The target is a DUF3786 domain-containing protein from Lachnospiraceae: MGSNYEKQVFAAREIFLKYDQRIMTERFPIKSDEKYLYLKFLGTDYRVCRENGEIEEQKEEGYVPCLDYQVVMALYDILCYPKGRPALSGEWRTLASLQVTHSSPSADKFTAPYGKLFSGKAGALADACKRLGGRRLDVPASADVSWEIPVFSFFPVAFRFWEGDEEFSPVITLLWDKNSLDFMHFETLYYVMNHLLERLKEVIRPIAIPGCYKEDKKHEK

The starting design is an 88-residue minibinder: MSQEEEVDELVEFIDALGGRLPEQFDELKGMLSRLDVESIIEVWERSPKNAIFSLQFAVFMSDELSDEESAELLEALMEVKERAEEAQ

Predicted starting complex, target first:
């Protein structure tokens, strides 16, 4: 067996295969057929083979194997970790506050470089949140961007952004439901945070389709 | 392979992807020696962003760095992450 990450994926897949999959679809609104479970995660469609546990990502050319360790672990976690029927509290919390320890730092250090990248781009960032299936939040009124984004259709995250100015650096705040640890492991929420920020960055900076976008931009003059 | 050799190999991956490590490389190298660097290198070819996240998380959780050192390193690792995406 290769890397430590590959060992973790193998173990999680074994748990998935032993799990009673009827509980998964009873617990959450997860679509299924005789071969697959279907999940949208941070705007991207995935399917999990019910027989062998393999996870595939939908791309332009169809479903292909998902090679992203963090996505695979998040999908197995949401399917297999919850107990009973977890419910959202409707109360937002910081990530560090969910599992209080004296050594848990604020997420601000991790998000600050993303704030710099998003500076001057609040409009595009709001559009990106919408493209991920988010809905605008009215609070706080001071935020330049305040959106609720579906991590899964049944599990949201709040994304807040203040653009900053000459006096203040840009700020990103991510907020999680108070009951988030009923849905997935604390470590998995860090994977979700990484993917959310990277997905927003990707959507703001769309990858040019070879030949197509270059010519379109030139002709729009 | 020794831990030091594994750390050197990871640095070569970062440099090859167009990253530039900060002047505090010795401090980063010391932190890297406590990680499962072999696993991080294996992940890199599939998802540079996830491999770099592991480094970012190590810096983020460190109690050996000042706030200024942590911020500088996290910003440098973001630059590597950006360059890795451009190379793809």
């Amino acid at each position: 067996m290769g890397s430590n990450y590959e060992k973790q994926v193998f173990a999680a897949r074994e748990i998935f295969l032993k799990y009673d999959q009827r509980i998964m679809t009873e617990r959450f609104p997860i679509k299924s057929d005789e071969k697959y479970l279907y999940l949208k995660f941070l705007g991207t469609d995935y399917r999990v083979c019910r027989e062998n546990g393999e996870i595939e990502e939908q791309k332009e050319e169809g479903y292909v194997p998902c090679l992203d360790y963090q996505v695979v672990m998040a999908l197995y976690d949401i399917l297999c970790y919850p107990k009973g029927r977890p419910a959202l509290s409707g109360e937002w919390r910081t990530l560090a506050s969910l599992q209080v320890t004296h050594s848990s730092p604020s997420a601000d250090k991790f998000t600050a470089p993303y704030g710099k990248l998003f500076s001057g781009k609040a409009g595009a960032l709001a559009d990106a949140c919408k493209r991920l299936g988010g809905r605008r939040l009215d609070v706080p009124a001071s935020a330049d961007v305040s959106w609720e984004i579906p991590v899964f259709s049944f599990f949201p995250v709040a994304f807040r952004f203040w653009e900053g100015d000459e006096e203040f650096s840009p700020v990103i705040t991510l907020l999680w439901d108070k009951n988030s640890l009923d849905f997935m492991h604390f470590e998995t929420l860090y994977y979700v945070m990484n993917h959310l920020l990277e997905r927003l960055k990707e959507v703001i900076r769309p990858i040019a389709i070879p030949g197509c976008y270059k010519e379109d931009k030139k002709h729009e003059k | 392979m020794s831990q030091e050799e594994e750390v050197d190999e990871l640095v070569e991956f970062i440099d090859a992807l167009g990253g530039r490590l900060p002047e505090q490389f010795d401090e980063l190298k010391g932190m890297l020696s406590r990680l499962d660097v072999e696993s991080i290198i294996e992940v890199w070819e599939r998802s540079p962003k996830n491999a770099i996240f592991s480094l970012q998380f190590a810096v983020f959780m460190s109690d050996e760095l000042s706030d200024e050192e942590s911020a500088e390193l996290l910003e440098a690792l973001m630059e590597v992450k950006e360059r890795a995406e451009e190379a793809q």

Binder helix 3 meets target residues Ser3 to Glu6. Helix 4 covers a largely hydrophobic patch around target Pro105, Phe110 and Tyr190, and helix 5 runs past target Tyr114 toward the charged Glu198, Lys201 and Arg205. All structures and binding effects here are predicted, not measured. Each mutant is built on and compared with the reference, the best binder so far.

How does the starting design respond to V43H with E82Q? It ranks lower. Binder Val43 rests against target Tyr5, whereas histidine finds no lasting partner. Binder Gln82 touches target Leu117 and hydrogen-bonds to Lys201, but gives up glutamate's salt bridges to Lys201 and Arg205. Either loss could matter.

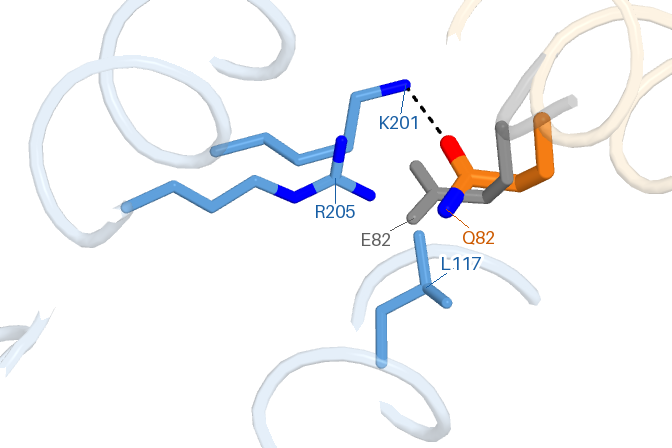
E82Q, with the old side chain gray, the new one orange, and target Leu117, Lys201 and Arg205 blue. Only one of the repeated predictions is pictured each time, with dashes for its possible hydrogen bonds; a bond that most other predictions lack is treated as absent in the text.

What happens with F57W in helix 4 and S70D in helix 5? The mutant ranks far lower and cannot be placed reliably on the target. In the reference, binder Phe57 leans on target Tyr190, and binder Ser70 grazes target Lys109. Tryptophan may be too bulky, though no dependable structure confirms this.

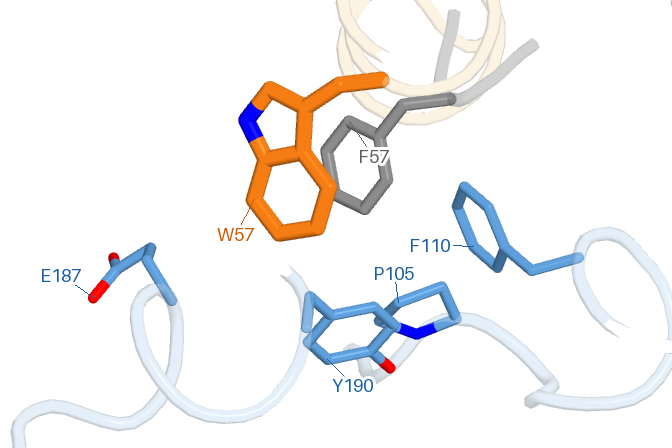
F57W among target Pro105, Phe110, Glu187 and Tyr190.

What if E82Q comes with the loop substitution D36L? This pair ranks far lower. Binder position 36 merely trades a faint contact with target Asn4 for one with Tyr5. Binder Gln82 again forfeits both salt bridges, suggesting that negative charge is useful there, although E82Q is never tested alone.

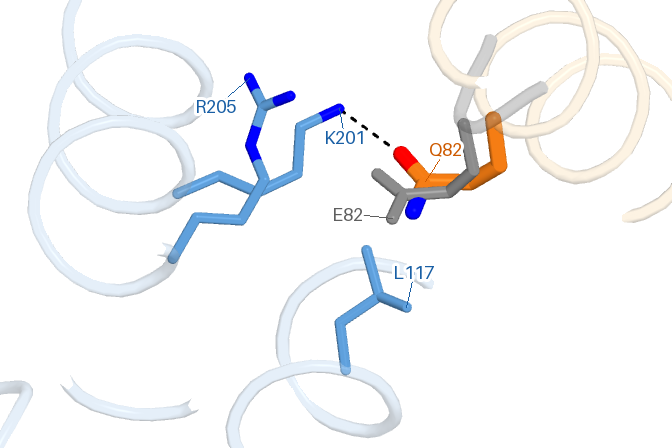
E82Q beside target Leu117, Lys201 and Arg205.

Where do S39R and R46F, both in helix 3, place the design? It ranks lower. Binder Ser39 fits against target Ser3 and Tyr5 and hydrogen-bonds to the Asn4 backbone; the much longer arginine keeps none of this. Binder Phe46 only brushes target Ser3, losing the salt bridge to Glu6. Binder Asn50 also lets go of target Asp68 and Gln70.

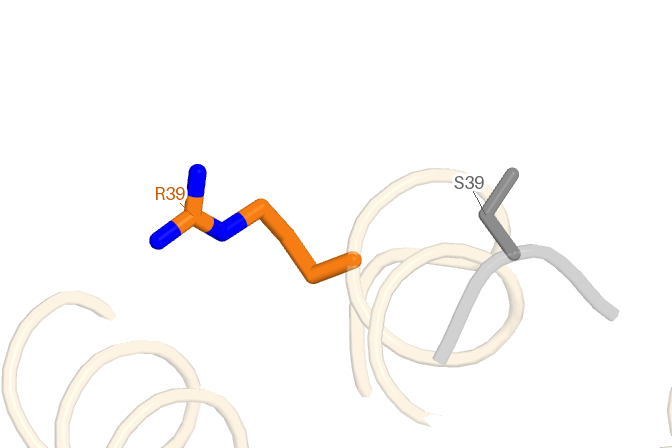
S39R, with the old binder laid onto the new pose.

How do F60H and E85Q fare? They rank far lower. Binder His60 hydrogen-bonds to target Tyr190 but loses phenylalanine's contacts with Ser106 and Lys109, while binder Gln85 drops the salt bridge to target Lys201. The binder shifts, and helix 3 loses contacts with target Asn4 and Tyr5. A polar ring may suit the hydrophobic patch poorly.

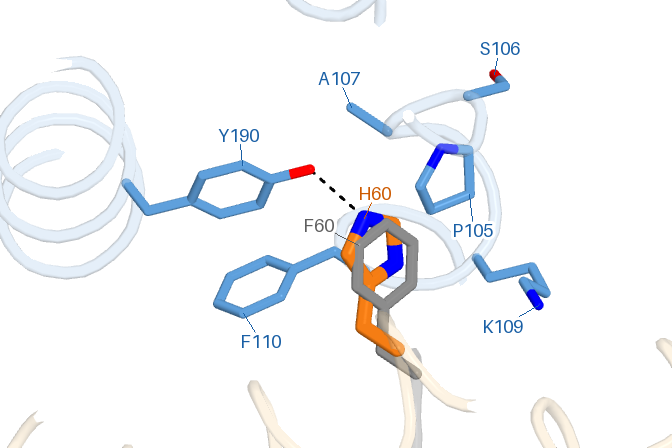
F60H with target Pro105, Lys109, Phe110 and Tyr190.

What follows from R46Q with M78R? The design ranks far lower, with no trustworthy bound structure. Glutamine cannot make binder Arg46's salt bridge to target Glu6. Binder Met78 lies against target Pro113, Tyr114 and Leu117, a nonpolar surface where arginine's charge would probably be costly to bury.

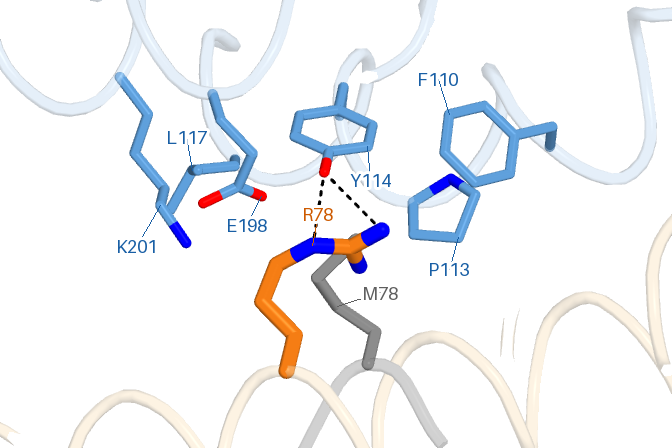
M78R near target Pro113, Tyr114 and Leu117.

What do F57M and F60I do together in helix 4? The mutant ranks higher and becomes the reference. Binder Met57 keeps phenylalanine's contact with target Tyr190 and adds Pro105 and Phe110. Binder Ile60 holds target Pro105, Ser106, Lys109 and Phe110, releasing Ala107 and Tyr190. New polar links join binder Glu42, Lys49 and Asn50 to target Ser3, Glu202 and Asn194, respectively. Replacing two rigid rings may let the helix settle better, but neither substitution can claim the gain alone.

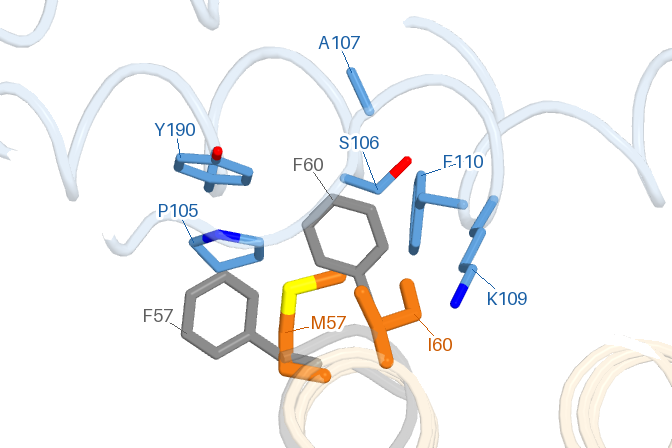
F57M and F60I against target Pro105, Lys109, Phe110 and Tyr190.

How do D8E and E27K, in helices 1 and 2, compare with this reference? They rank far lower. Neither position has a steady target contact before or after, so local contacts do not explain the drop. Elsewhere, helix 4 gains contacts while helix 3 loses some.

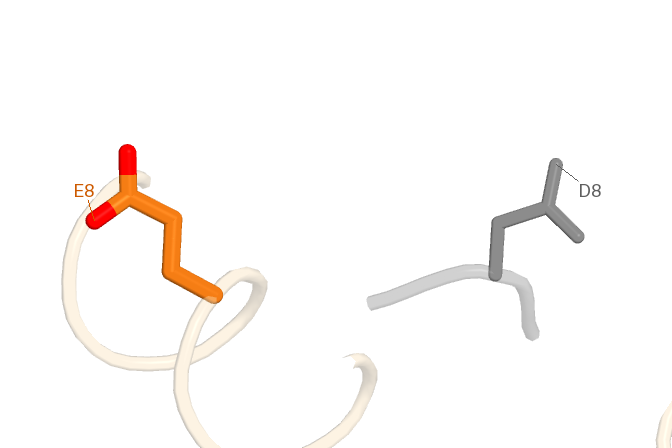
D8E, with the old binder superimposed on the new pose.

And D8E with I60F? This mutant also ranks far lower. Binder Glu8 stays off the interface. Binder Phe60 regains target Ala107 and Tyr190 and adds a backbone hydrogen bond to Lys109, but the pose moves and binder Ser39 loses target Asn4 and Tyr5. The local gains may come at helix 3's expense.

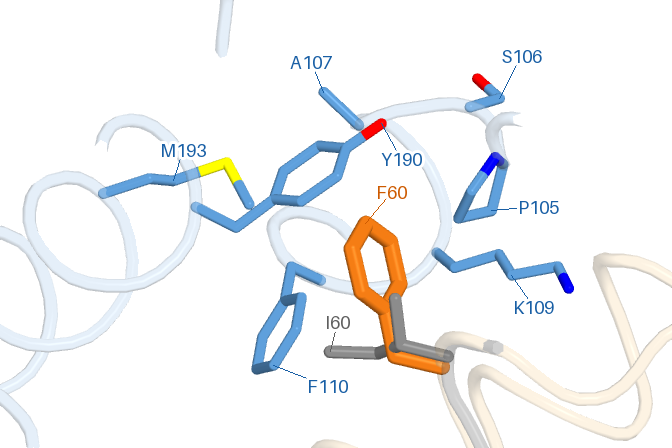
I60F near target Ala107, Lys109 and Tyr190, with the old binder overlaid on the new pose.

What is the effect of D36Y with K81R? The pair ranks far lower, and its placement is uncertain. Binder Asp36 only skims target Asn4, but binder Lys81 hydrogen-bonds to target Tyr114 and Asn194 and forms a salt bridge with Glu198. Arginine keeps the charge, yet its broader tip may not fit that network; the tyrosine could also be responsible.

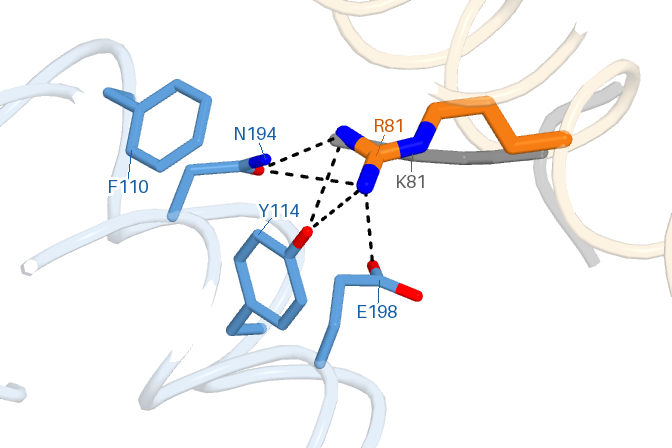
K81R with target Phe110, Tyr114, Asn194 and Glu198.

Where does F13K in helix 1 with A71L in helix 5 land? It ranks higher, and both substitutions enter the reference. Binder position 13 has no steady target contact in either form, while binder Leu71 just reaches target Ala112, which alanine does not. Packing is lost between binder Met57 and target Tyr190, and between binder Glu75 and target Lys116. These contacts hardly explain the gain.

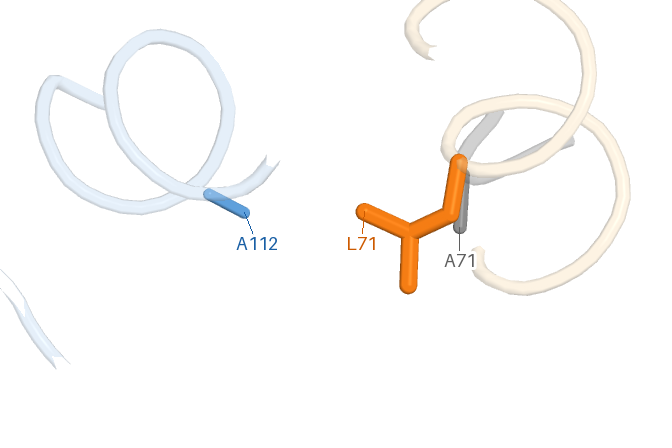
A71L next to target Ala112.

What comes of V43A with M61K? The result ranks lower. Binder Val43 now touches target Tyr5 and Tyr69, whereas the shorter alanine reaches only Tyr5. Binder Lys61 keeps methionine's contact with target Pro105, and binder Asn50 loses its hydrogen bond to target Asn194. Thinner packing, or a charge beside the hydrophobic patch, could be the cause.

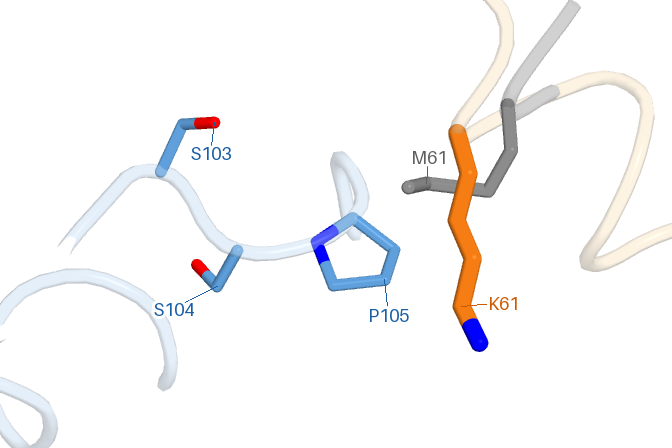
M61K beside target Ser103, Ser104 and Pro105.

How does E42R with I60F turn out? It ranks far lower. Arginine removes the like-charge pairing of binder Glu42 with target Glu6, but also its hydrogen bonds to target Ser3. Binder Phe60 again adds target Ala107 and Tyr190, and again the binder shifts, losing contacts with target Asn4 and Tyr5.

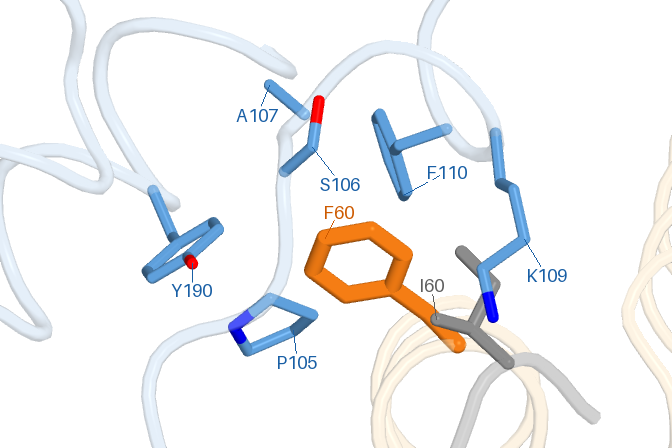
I60F among target Pro105, Ala107, Phe110 and Tyr190.

What about S39A with R83E? The mutant ranks far lower. Without the hydroxyl, binder Ala39 touches only target Ser3, losing Tyr5 and the hydrogen bond to Asn4, and the pose changes. Binder position 83 has no steady target contact either way, so the lost serine is the likelier cause.

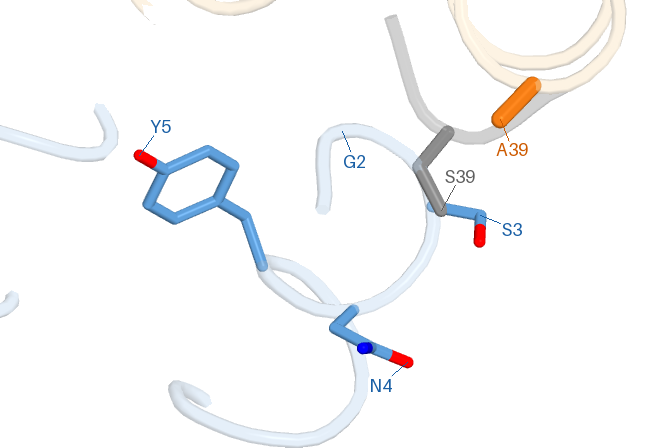
S39A beside target Gly2, Ser3, Asn4 and Tyr5.

How does the design take N50Q with I60F? It ranks far lower. Binder Asn50 hydrogen-bonds to target Asp68, Asn194 and His195; glutamine, one carbon longer, merely rests against Asp68. Binder Phe60 makes its wider contacts, and the pose shifts once more. Both side chains may be too large for this arrangement.

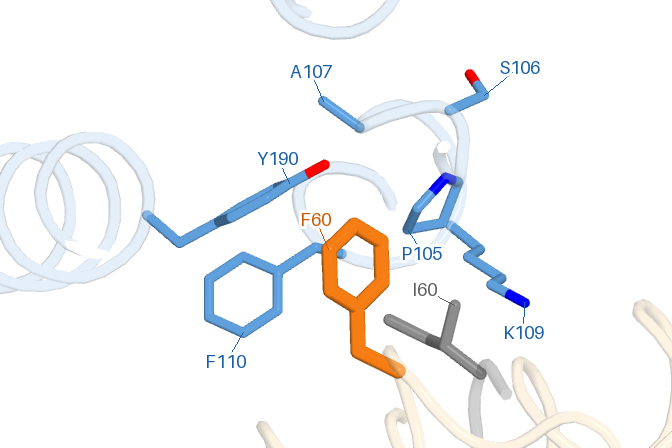
I60F with target Ser106, Ala107, Lys109 and Tyr190.

What results from F53I with M57F? This combination ranks lower. Binder Phe53 spans target Phe110, Tyr190, Tyr191 and Asn194, whereas isoleucine meets only Gln70. Binder Phe57 takes up those three target rings but leaves Pro105, and the binder moves. A ring one turn along the helix seems an incomplete replacement.

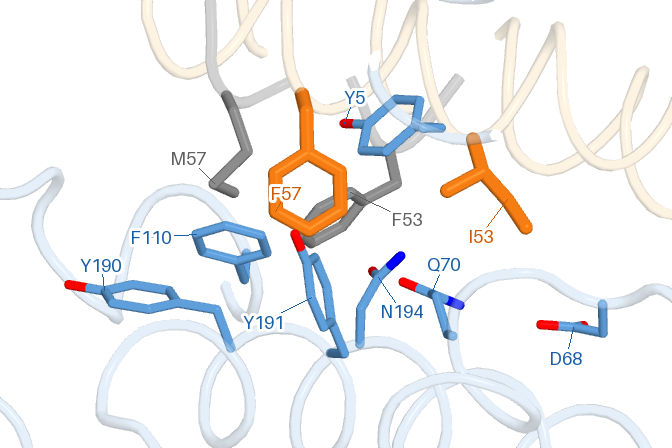
F53I and M57F with target Gln70, Phe110, Tyr190 and Tyr191.

Where do K81L and E86D leave the design? They rank far lower. Binder Leu81 still touches target Glu198 but cannot make lysine's hydrogen bonds or salt bridge. Binder Asp86 turns a glancing contact with target Arg205 into a salt bridge, apparently too little compensation, and the pose shifts.

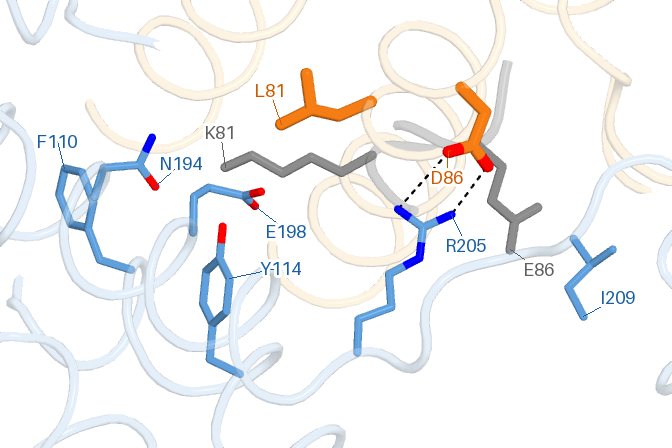
K81L and E86D with target Tyr114, Asn194, Glu198 and Arg205.

The best design carries F13K, F57M, F60I and A71L, and ranks far higher than the start, with a confidently predicted interface: MSQEEEVDELVEKIDALGGRLPEQFDELKGMLSRLDVESIIEVWERSPKNAIFSLQMAVIMSDELSDEESLELLEALMEVKERAEEAQ

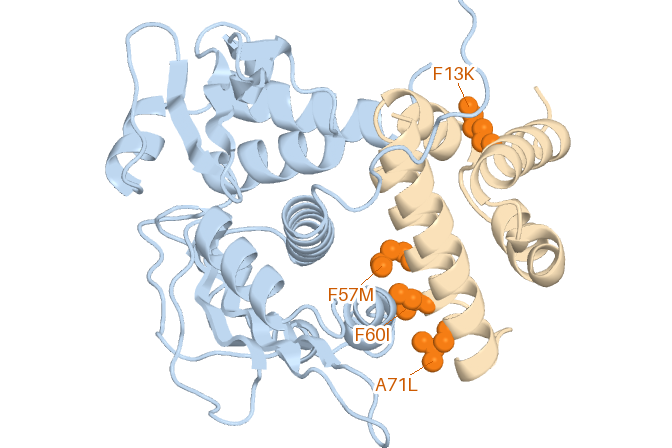
The final complex, with the target pale blue, the binder pale orange and the substituted side chains as orange spheres.

Over the target's hydrophobic patch, the predictions favor an aromatic ring at binder position 53, with methionine at 57 and isoleucine at 60 in place of further rings. They also favor nonpolar binder Val43 and Met78, facing target Tyr5 and Tyr114 respectively. Around these, binder Ser39 and Glu42 hydrogen-bond to the target's N-terminal segment, binder Asn50 and Lys81 anchor polar networks at target Asn194, and binder Arg46, Glu82 and Glu85 meet opposite charges.

Since substitutions come in pairs, each preference is an inference. On that basis, the predictions argue against enlarging positions 39, 50 or 81, removing their polar groups, placing a charge at 78 or neutralizing the salt bridges. Every mutant with a shifted pose loses the hydrogen bond from binder position 39 to target Asn4 and ranks lower, whatever contacts it gains elsewhere.